# Mutating a nanobody against a YolD-like protein

The target is a YolD-like family protein from *Paenibacillus*, or possibly one domain of it.

Target sequence: MVSQIEKSKLDRPSLNETKYEEIIRTMGVAIFNELLVEVSIWSDYGLQKMIGKIPKVSPVTKQIQVENDKEYAWIGIEDIMDIILQ

Starting nanobody, numbered sequentially: QVQLQESGGGLVQAGGSLRLTCALSERLSGNVIMGWFRQPPGKEREFVASLDLGTDTTHYTDSVKGRFTISRDNAENTLYLQMNSLKTEDTAVYYCAAIPLFPYEGVINNRYWGQGTQVTVSS

Predicted starting complex, target first:
Amino acid sequence: MVSQIEKSKLDRPSLNETKYEEIIRTMGVAIFNELLVEVSIWSDYGLQKMIGKIPKVSPVTKQIQVENDKEYAWIGIEDIMDIILQ
Amino acid sequence: QVQLQESGGGLVQAGGSLRLTCALSERLSGNVIMGWFRQPPGKEREFVASLDLGTDTTHYTDSVKGRFTISRDNAENTLYLQMNSLKTEDTAVYYCAAIPLFPYEGVINNRYWGQGTQVTVSS
Repeated sequence: MVSQIEKSKLDRPSLNETKYEEIIRTMGVAIFNELLVEVSIWSDYGLQKMIGKIPKVSPVTKQIQVENDKEYAWIGIEDIMDIILQ
Repeated sequence: QVQLQESGGGLVQAGGSLRLTCALSERLSGNVIMGWFRQPPGKEREFVASLDLGTDTTHYTDSVKGRFTISRDNAENTLYLQMNSLKTEDTAVYYCAAIPLFPYEGVINNRYWGQGTQVTVSS
């Protein structure tokens, strides 16, 4: 069986420093206040979105854990392209 | 390392006021979110109020809006929680908390906590 979809790596978008600061501050507010967020996550195959809370962080690996009723994921902060409080 | 020390708790009658103080061991930059949580008897710790020291943006849990005010003194490295019109359900151990932000390193820490101060509101 062979995949019928030709896949190529997409170029990672560049974030300006203002947007990056906004993401980090919004993330801090969401963590502190224990709020739901929608996180836009970059991968080689495009942008993916996840809604959840952020119960855990790992400063050493520069990751956050996003969790909802169905699943959780550890996400590199460098891969977060947007974060929106719900 | 910054240390957080709460004070100002005590026993007060319903309808009264208290001001909680969180002393910081050193001056913080604007890259920190600070605030207050509380743990009522037999319940989990819950969010009360927060202040982003960089933007002065505040948030409050609904049950304290209009009664509690979070503020800071830029010169004294001090965070305040003014609690007015206190109710018996405000009885809890109150904790000061902080999350340092490192936007240029892409790092965010978990909250870290003070020791707590007891607030007891009697009817």

All structures and binding outcomes here were computed rather than measured.

## Variant 1: Gly35Tyr

With Gly35Tyr in CDR1, the nanobody ranked far worse than the starting baseline. The glycine had only grazed target Phe32, and the variant could not be placed reliably on the target. There is probably too little room here for an aromatic ring.

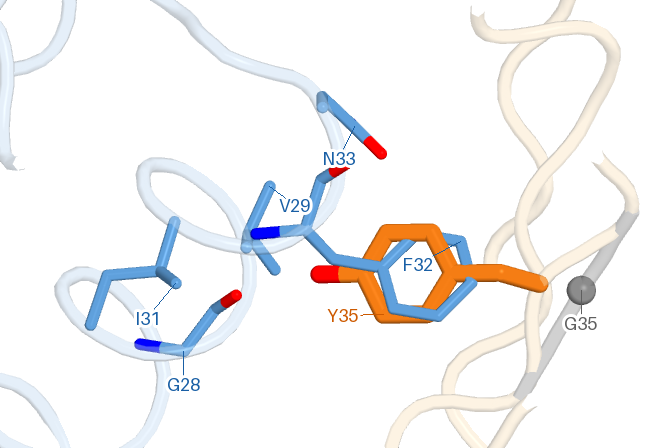
Gly35Tyr laid onto the earlier design's pose near target Ile31, Phe32 and Asn33, with the old residue gray, the new one orange and the target's residues blue. The close-ups each come from a single predicted structure, whose polar contacts are dashed; the text counts only contacts that most of the models share.

## Variant 2: Asp52Ser

Asp52Ser in CDR2 made the modelled interaction much weaker. The aspartate had formed a salt bridge with target Arg25, which neutral serine cannot do. No dependable pose emerged, suggesting that this charge pair anchors the complex.

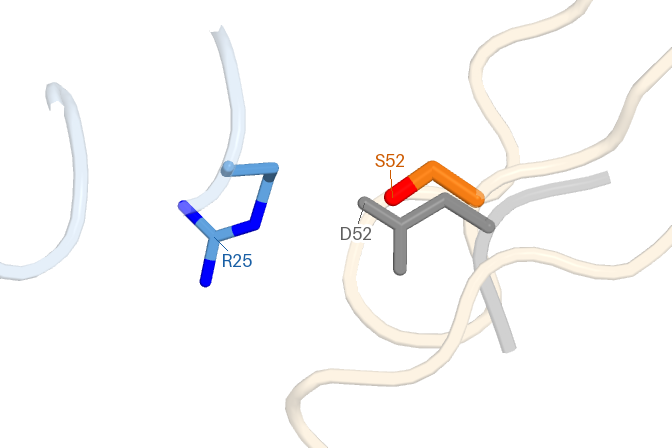
Asp52Ser beside target Arg25.

## Variant 3: Asn109Phe

Predicted affinity rose with Asn109Phe in CDR3. The asparagine had merely brushed target Val57 and Pro59, whereas phenylalanine nestled among target Ile24, Met27, Gly28, Ile31, Val57 and Ile77. This hydrophobic pocket likely suits a nonpolar ring better than a polar amide. Neighboring contacts also shifted, with nanobody Leu101 and Pro103 leaving target Ile24 and nanobody Ile108 reaching it. The variant became the baseline.

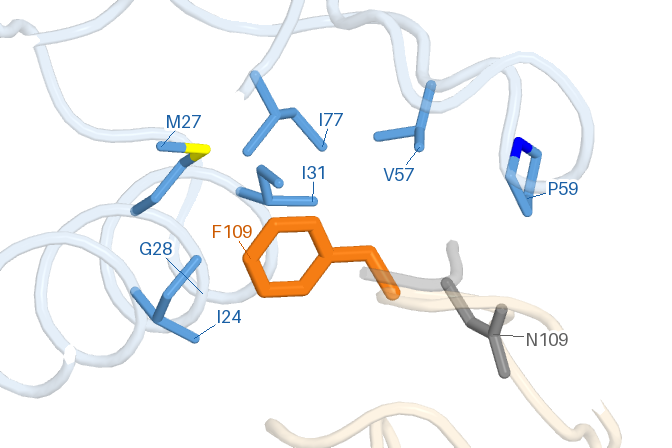
Asn109Phe among target Ile24, Met27, Gly28, Ile31, Val57, Pro59 and Ile77.

## Variant 4: Asp52Ser

On the new baseline, Asp52Ser again ranked far worse. The salt bridge to target Arg25 was removed and the pose became uncertain, so nanobody Phe109 apparently could not compensate.

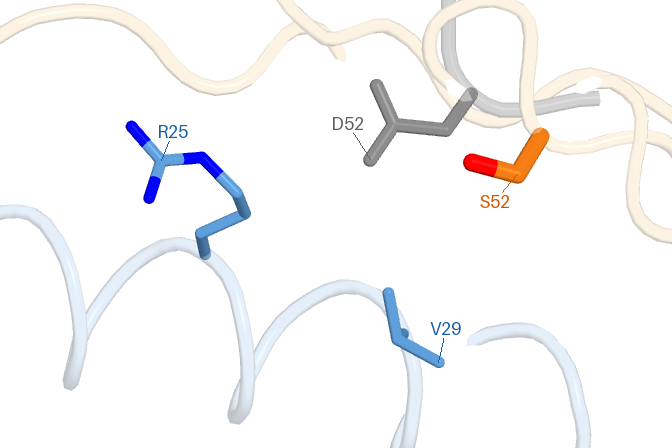
Asp52Ser near target Arg25 and Val29.

## Variant 5: Thr55Arg and Asn110Trp

Combining Thr55Arg in CDR2 with Asn110Trp in CDR3 weakened the modelled interaction. Arginine kept the threonine's contact with target Arg25 but brought two positive charges together. Tryptophan rested against target Pro59, as asparagine had, and nanobody Phe102 gained contact with target Glu21 and Ile24. Repulsion is a plausible cause, although neither mutation was tested alone.

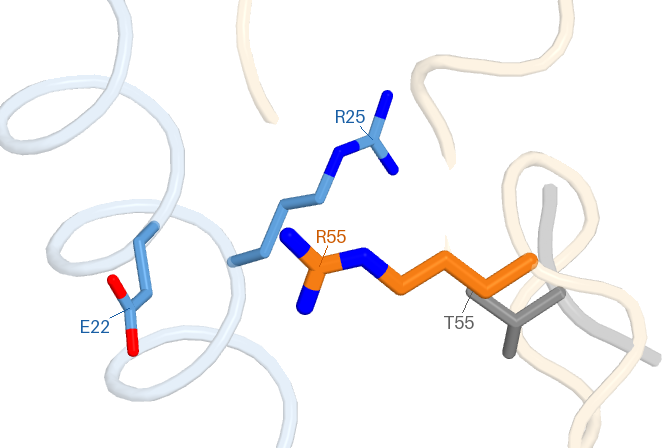
Thr55Arg near target Glu22 and Arg25.

## Variant 6: Asp52Ile and Asn110Met

Predicted affinity fell sharply with Asp52Ile and Asn110Met. The original residues had paired with target Arg25 and touched target Pro59, respectively, and the variant had no trustworthy pose. Losing the charge would fit the serine results, but the methionine may also have contributed.

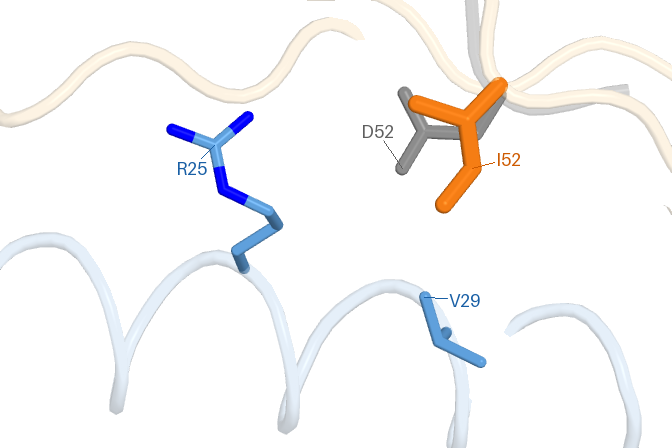
Asp52Ile near target Arg25 and Val29.

## Variant 7: Asp52Tyr

Asp52Tyr ranked far below the baseline. Tyrosine can stack against arginine, but replacing the salt bridge to target Arg25 left the pose unresolved. Small polar, aliphatic and aromatic replacements had all fared poorly here, pointing to a need for negative charge.

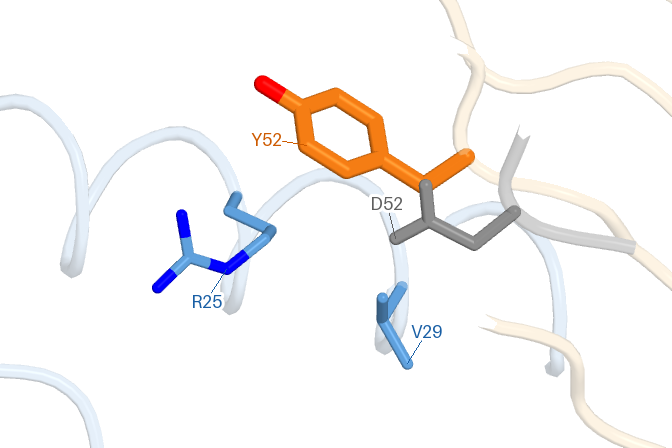
Asp52Tyr near target Arg25 and Val29.

## Variant 8: Ser50Asn

The modelled interaction became much weaker with Ser50Asn in CDR2. Asparagine preserved the serine's hydrogen bond to target Asn33 but lost its contact with target Phe32. Nanobody His59 switched from target Asn33 to Val29, and nanobody Leu101 and Val107 lost target Gly28 and Val60, respectively. The larger side chain may have disturbed a close fit.

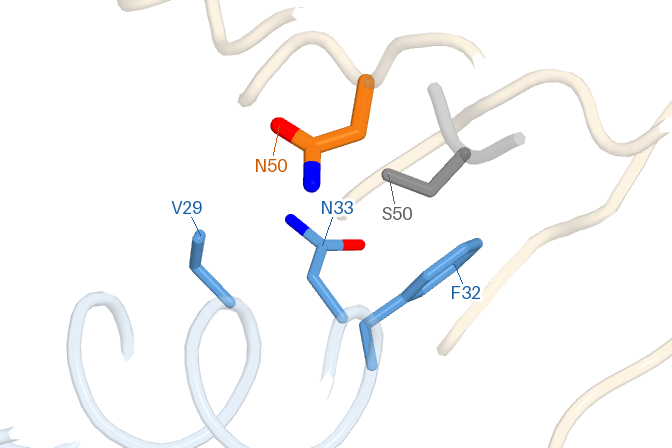
Ser50Asn near target Val29, Phe32 and Asn33.

## Variant 9: Val107Trp

Val107Trp in CDR3 brought a large fall in predicted affinity. Valine had touched target Pro59 and Val60, while tryptophan reached only Pro59. Nanobody Phe102 picked up target Glu21 and Ile24. These modest changes do not explain so large a fall, though the bulky ring may sit awkwardly against this target loop.

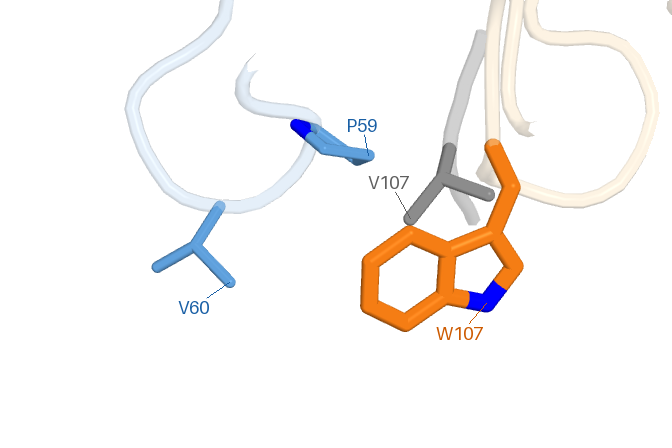
Val107Trp beside target Pro59 and Val60.

## Variant 10: Ile99Leu

With Ile99Leu in CDR3, the modelled interaction grew stronger. Isoleucine had touched only target Phe32 in the baseline, and leucine added target Gly28 and Ile31. The two are isomers, but leucine branches farther from the backbone, which may fit this helix surface better. Nanobody Phe102 gained target Glu21 and Ile24, while nanobody Arg111 lost a hydrogen bond to the backbone of target Ile31. Leu99 joined Phe109 in the baseline.

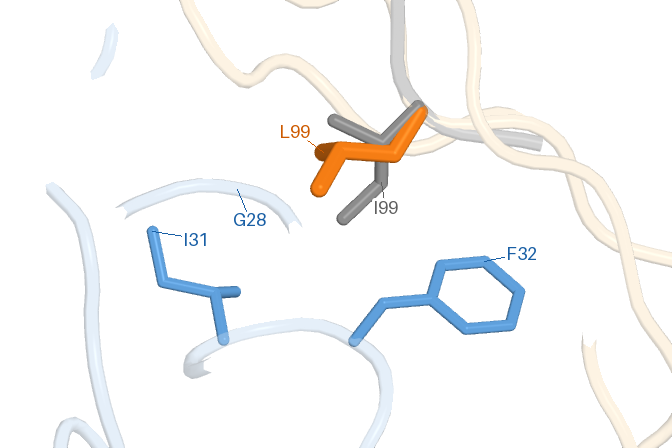
Ile99Leu near target Gly28, Ile31 and Phe32.

## Variant 11: Ile33Tyr and Leu101Phe

The pairing of Ile33Tyr in CDR1 and Leu101Phe in CDR3 ranked far worse. Isoleucine had lain against target Gly28, Val29 and Phe32, and leucine against target Arg25 and Gly28. The variant yielded no reliable pose. Either ring, or both, may have crowded the helix.

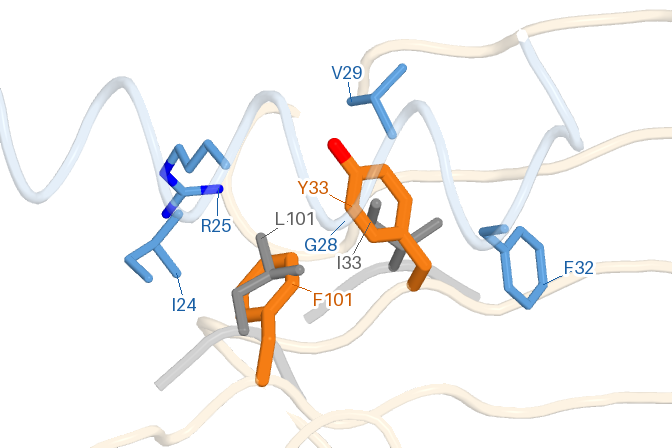
Ile33Tyr and Leu101Phe near target Ile24, Arg25, Gly28, Val29 and Phe32.

## Variant 12: Gly54Tyr

Gly54Tyr in CDR2 lowered predicted affinity. Tyrosine leaned on target Arg25, which glycine had hardly reached, but the backbone of nanobody Gly30 lost its hydrogen bond to that arginine. Nanobody Leu99 also lost target Ile31, and nanobody Val107 lost target Pro59. The new contact seemingly did not repay these losses.

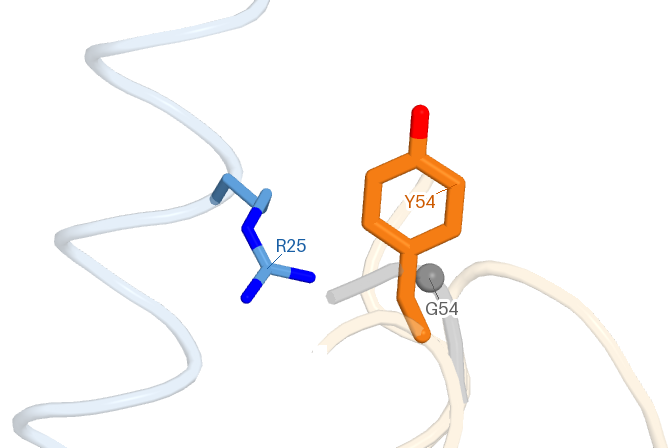
Gly54Tyr beside target Arg25.

## Variant 13: Gly54Tyr and Val107Pro

Gly54Tyr together with Val107Pro ranked better than the baseline. Tyrosine again met target Arg25, the same nanobody Gly30 and Leu99 contacts disappeared, and nanobody Phe102 left target Glu21. Proline kept the valine's contact with target Pro59, though not Val60. Meanwhile, nanobody Pro103 settled against target Tyr20 and Ile24, hydrogen bonding to Tyr20 through its backbone.

Comparison with variant 12 shows that Val107Pro helped when Tyr54 was present, perhaps by stiffening CDR3 in a favorable shape. Proline was not tested alone, so whether the tyrosine helped is unknown. Both mutations entered the baseline.

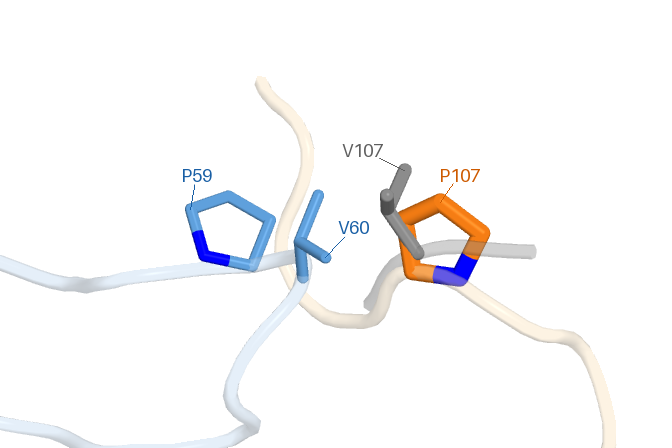
Val107Pro beside target Pro59 and Val60.

## Variant 14: Pro103Leu

Pro103Leu in CDR3 weakened the modelled interaction. Leucine made no lasting contact with the target, giving up the proline's hydrogen bond to target Tyr20 and its packing against Tyr20 and Ile24. Nanobody Tyr104 lost its packing against target Glu21, and nanobody Gly106 lost its backbone hydrogen bond to target Lys62. The proline probably shaped this whole stretch of loop.

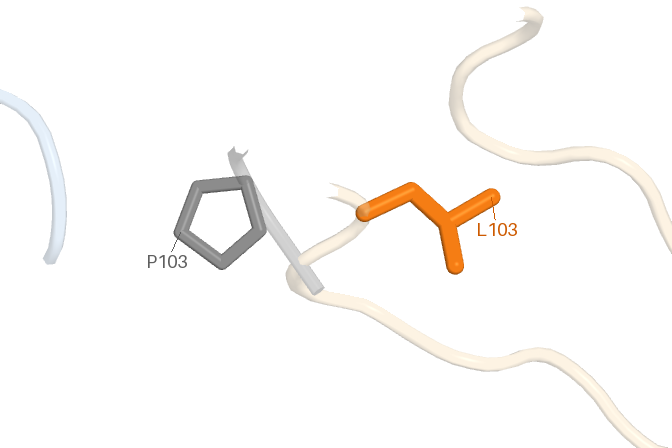
Pro103Leu with the old nanobody laid onto the new pose, and no target residue close enough to draw.

## Variant 15: Ile108Pro

Predicted affinity dropped with Ile108Pro in CDR3. Isoleucine had touched target Ile24 and Lys62 and made a hydrogen bond between its backbone and that of target Pro59. Proline touched target Pro59, Lys62 and Ile77, but lacks the amide hydrogen for that bond, a likely reason for the drop. The backbone hydrogen bonds of nanobody Pro103 and Gly106 also vanished, as did the contact between nanobody Phe109 and target Ile64.

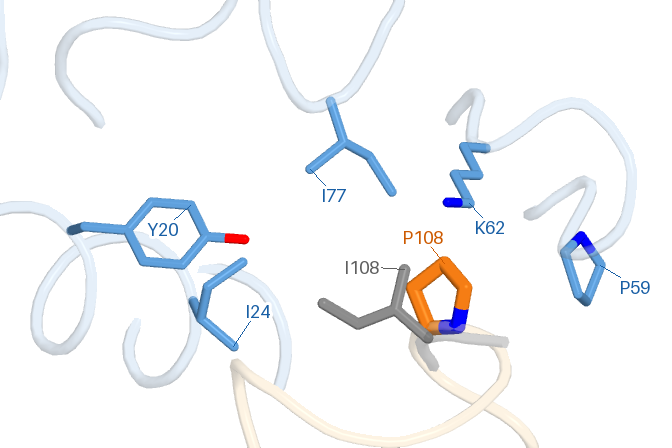
Ile108Pro among target Tyr20, Ile24, Pro59, Lys62 and Ile77.

## Variant 16: Ser29Asp

Ser29Asp in CDR1 left predicted affinity essentially unchanged. Neither residue consistently touched the target, so the added charge seemingly had no partner. Nanobody Asn31 gained some packing against target Arg25, but the baseline was retained.

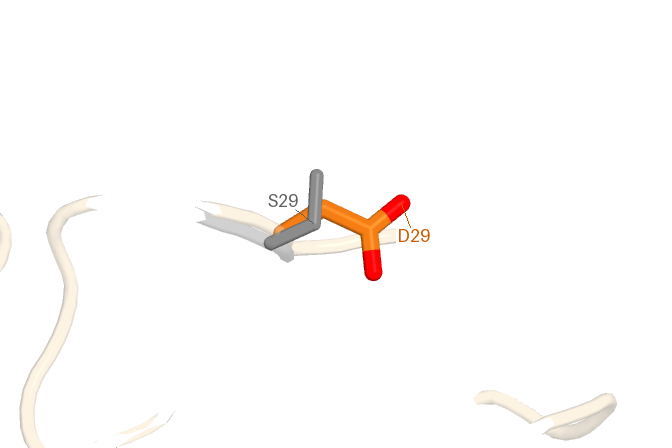
Ser29Asp, with no target residue close enough to draw.

## The final design and what the predictions favor

Variant 13 was the best overall, carrying Gly54Tyr, Ile99Leu, Val107Pro and Asn109Phe. It ranked far better than the start, with a confidently predicted interface.

Final nanobody: QVQLQESGGGLVQAGGSLRLTCALSERLSGNVIMGWFRQPPGKEREFVASLDLYTDTTHYTDSVKGRFTISRDNAENTLYLQMNSLKTEDTAVYYCAALPLFPYEGPIFNRYWGQGTQVTVSS

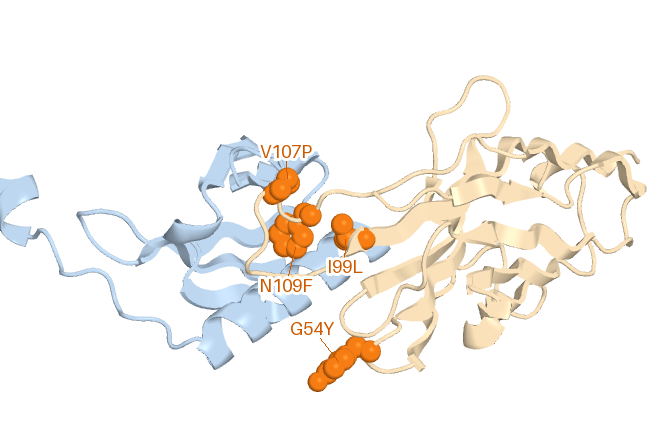
The final complex, with the target pale blue, the nanobody pale orange and the side chains that differ from the start as orange spheres.

The predictions favor a hydrophobic ring at nanobody position 109, filling the pocket around target Ile24, Met27, Ile31 and Val57. They also favor aspartate at nanobody position 52, opposite target Arg25. Neutral replacements there fared poorly, and nearby positive charge may be unwelcome.

Around target Gly28 and Phe32, a close fit appears to matter more than size. The favored nanobody residues are glycine at 35, serine at 50 and leucine at 99, with aliphatic side chains best retained at 33 and 101. Framework Phe37 and Phe47 complete the contact with target Phe32.

Along CDR3, the predictions favor proline at 103 and, at least alongside Tyr54, at 107, where tryptophan is best avoided. Position 108 appears to need a residue such as isoleucine, whose backbone can donate a hydrogen bond to target Pro59.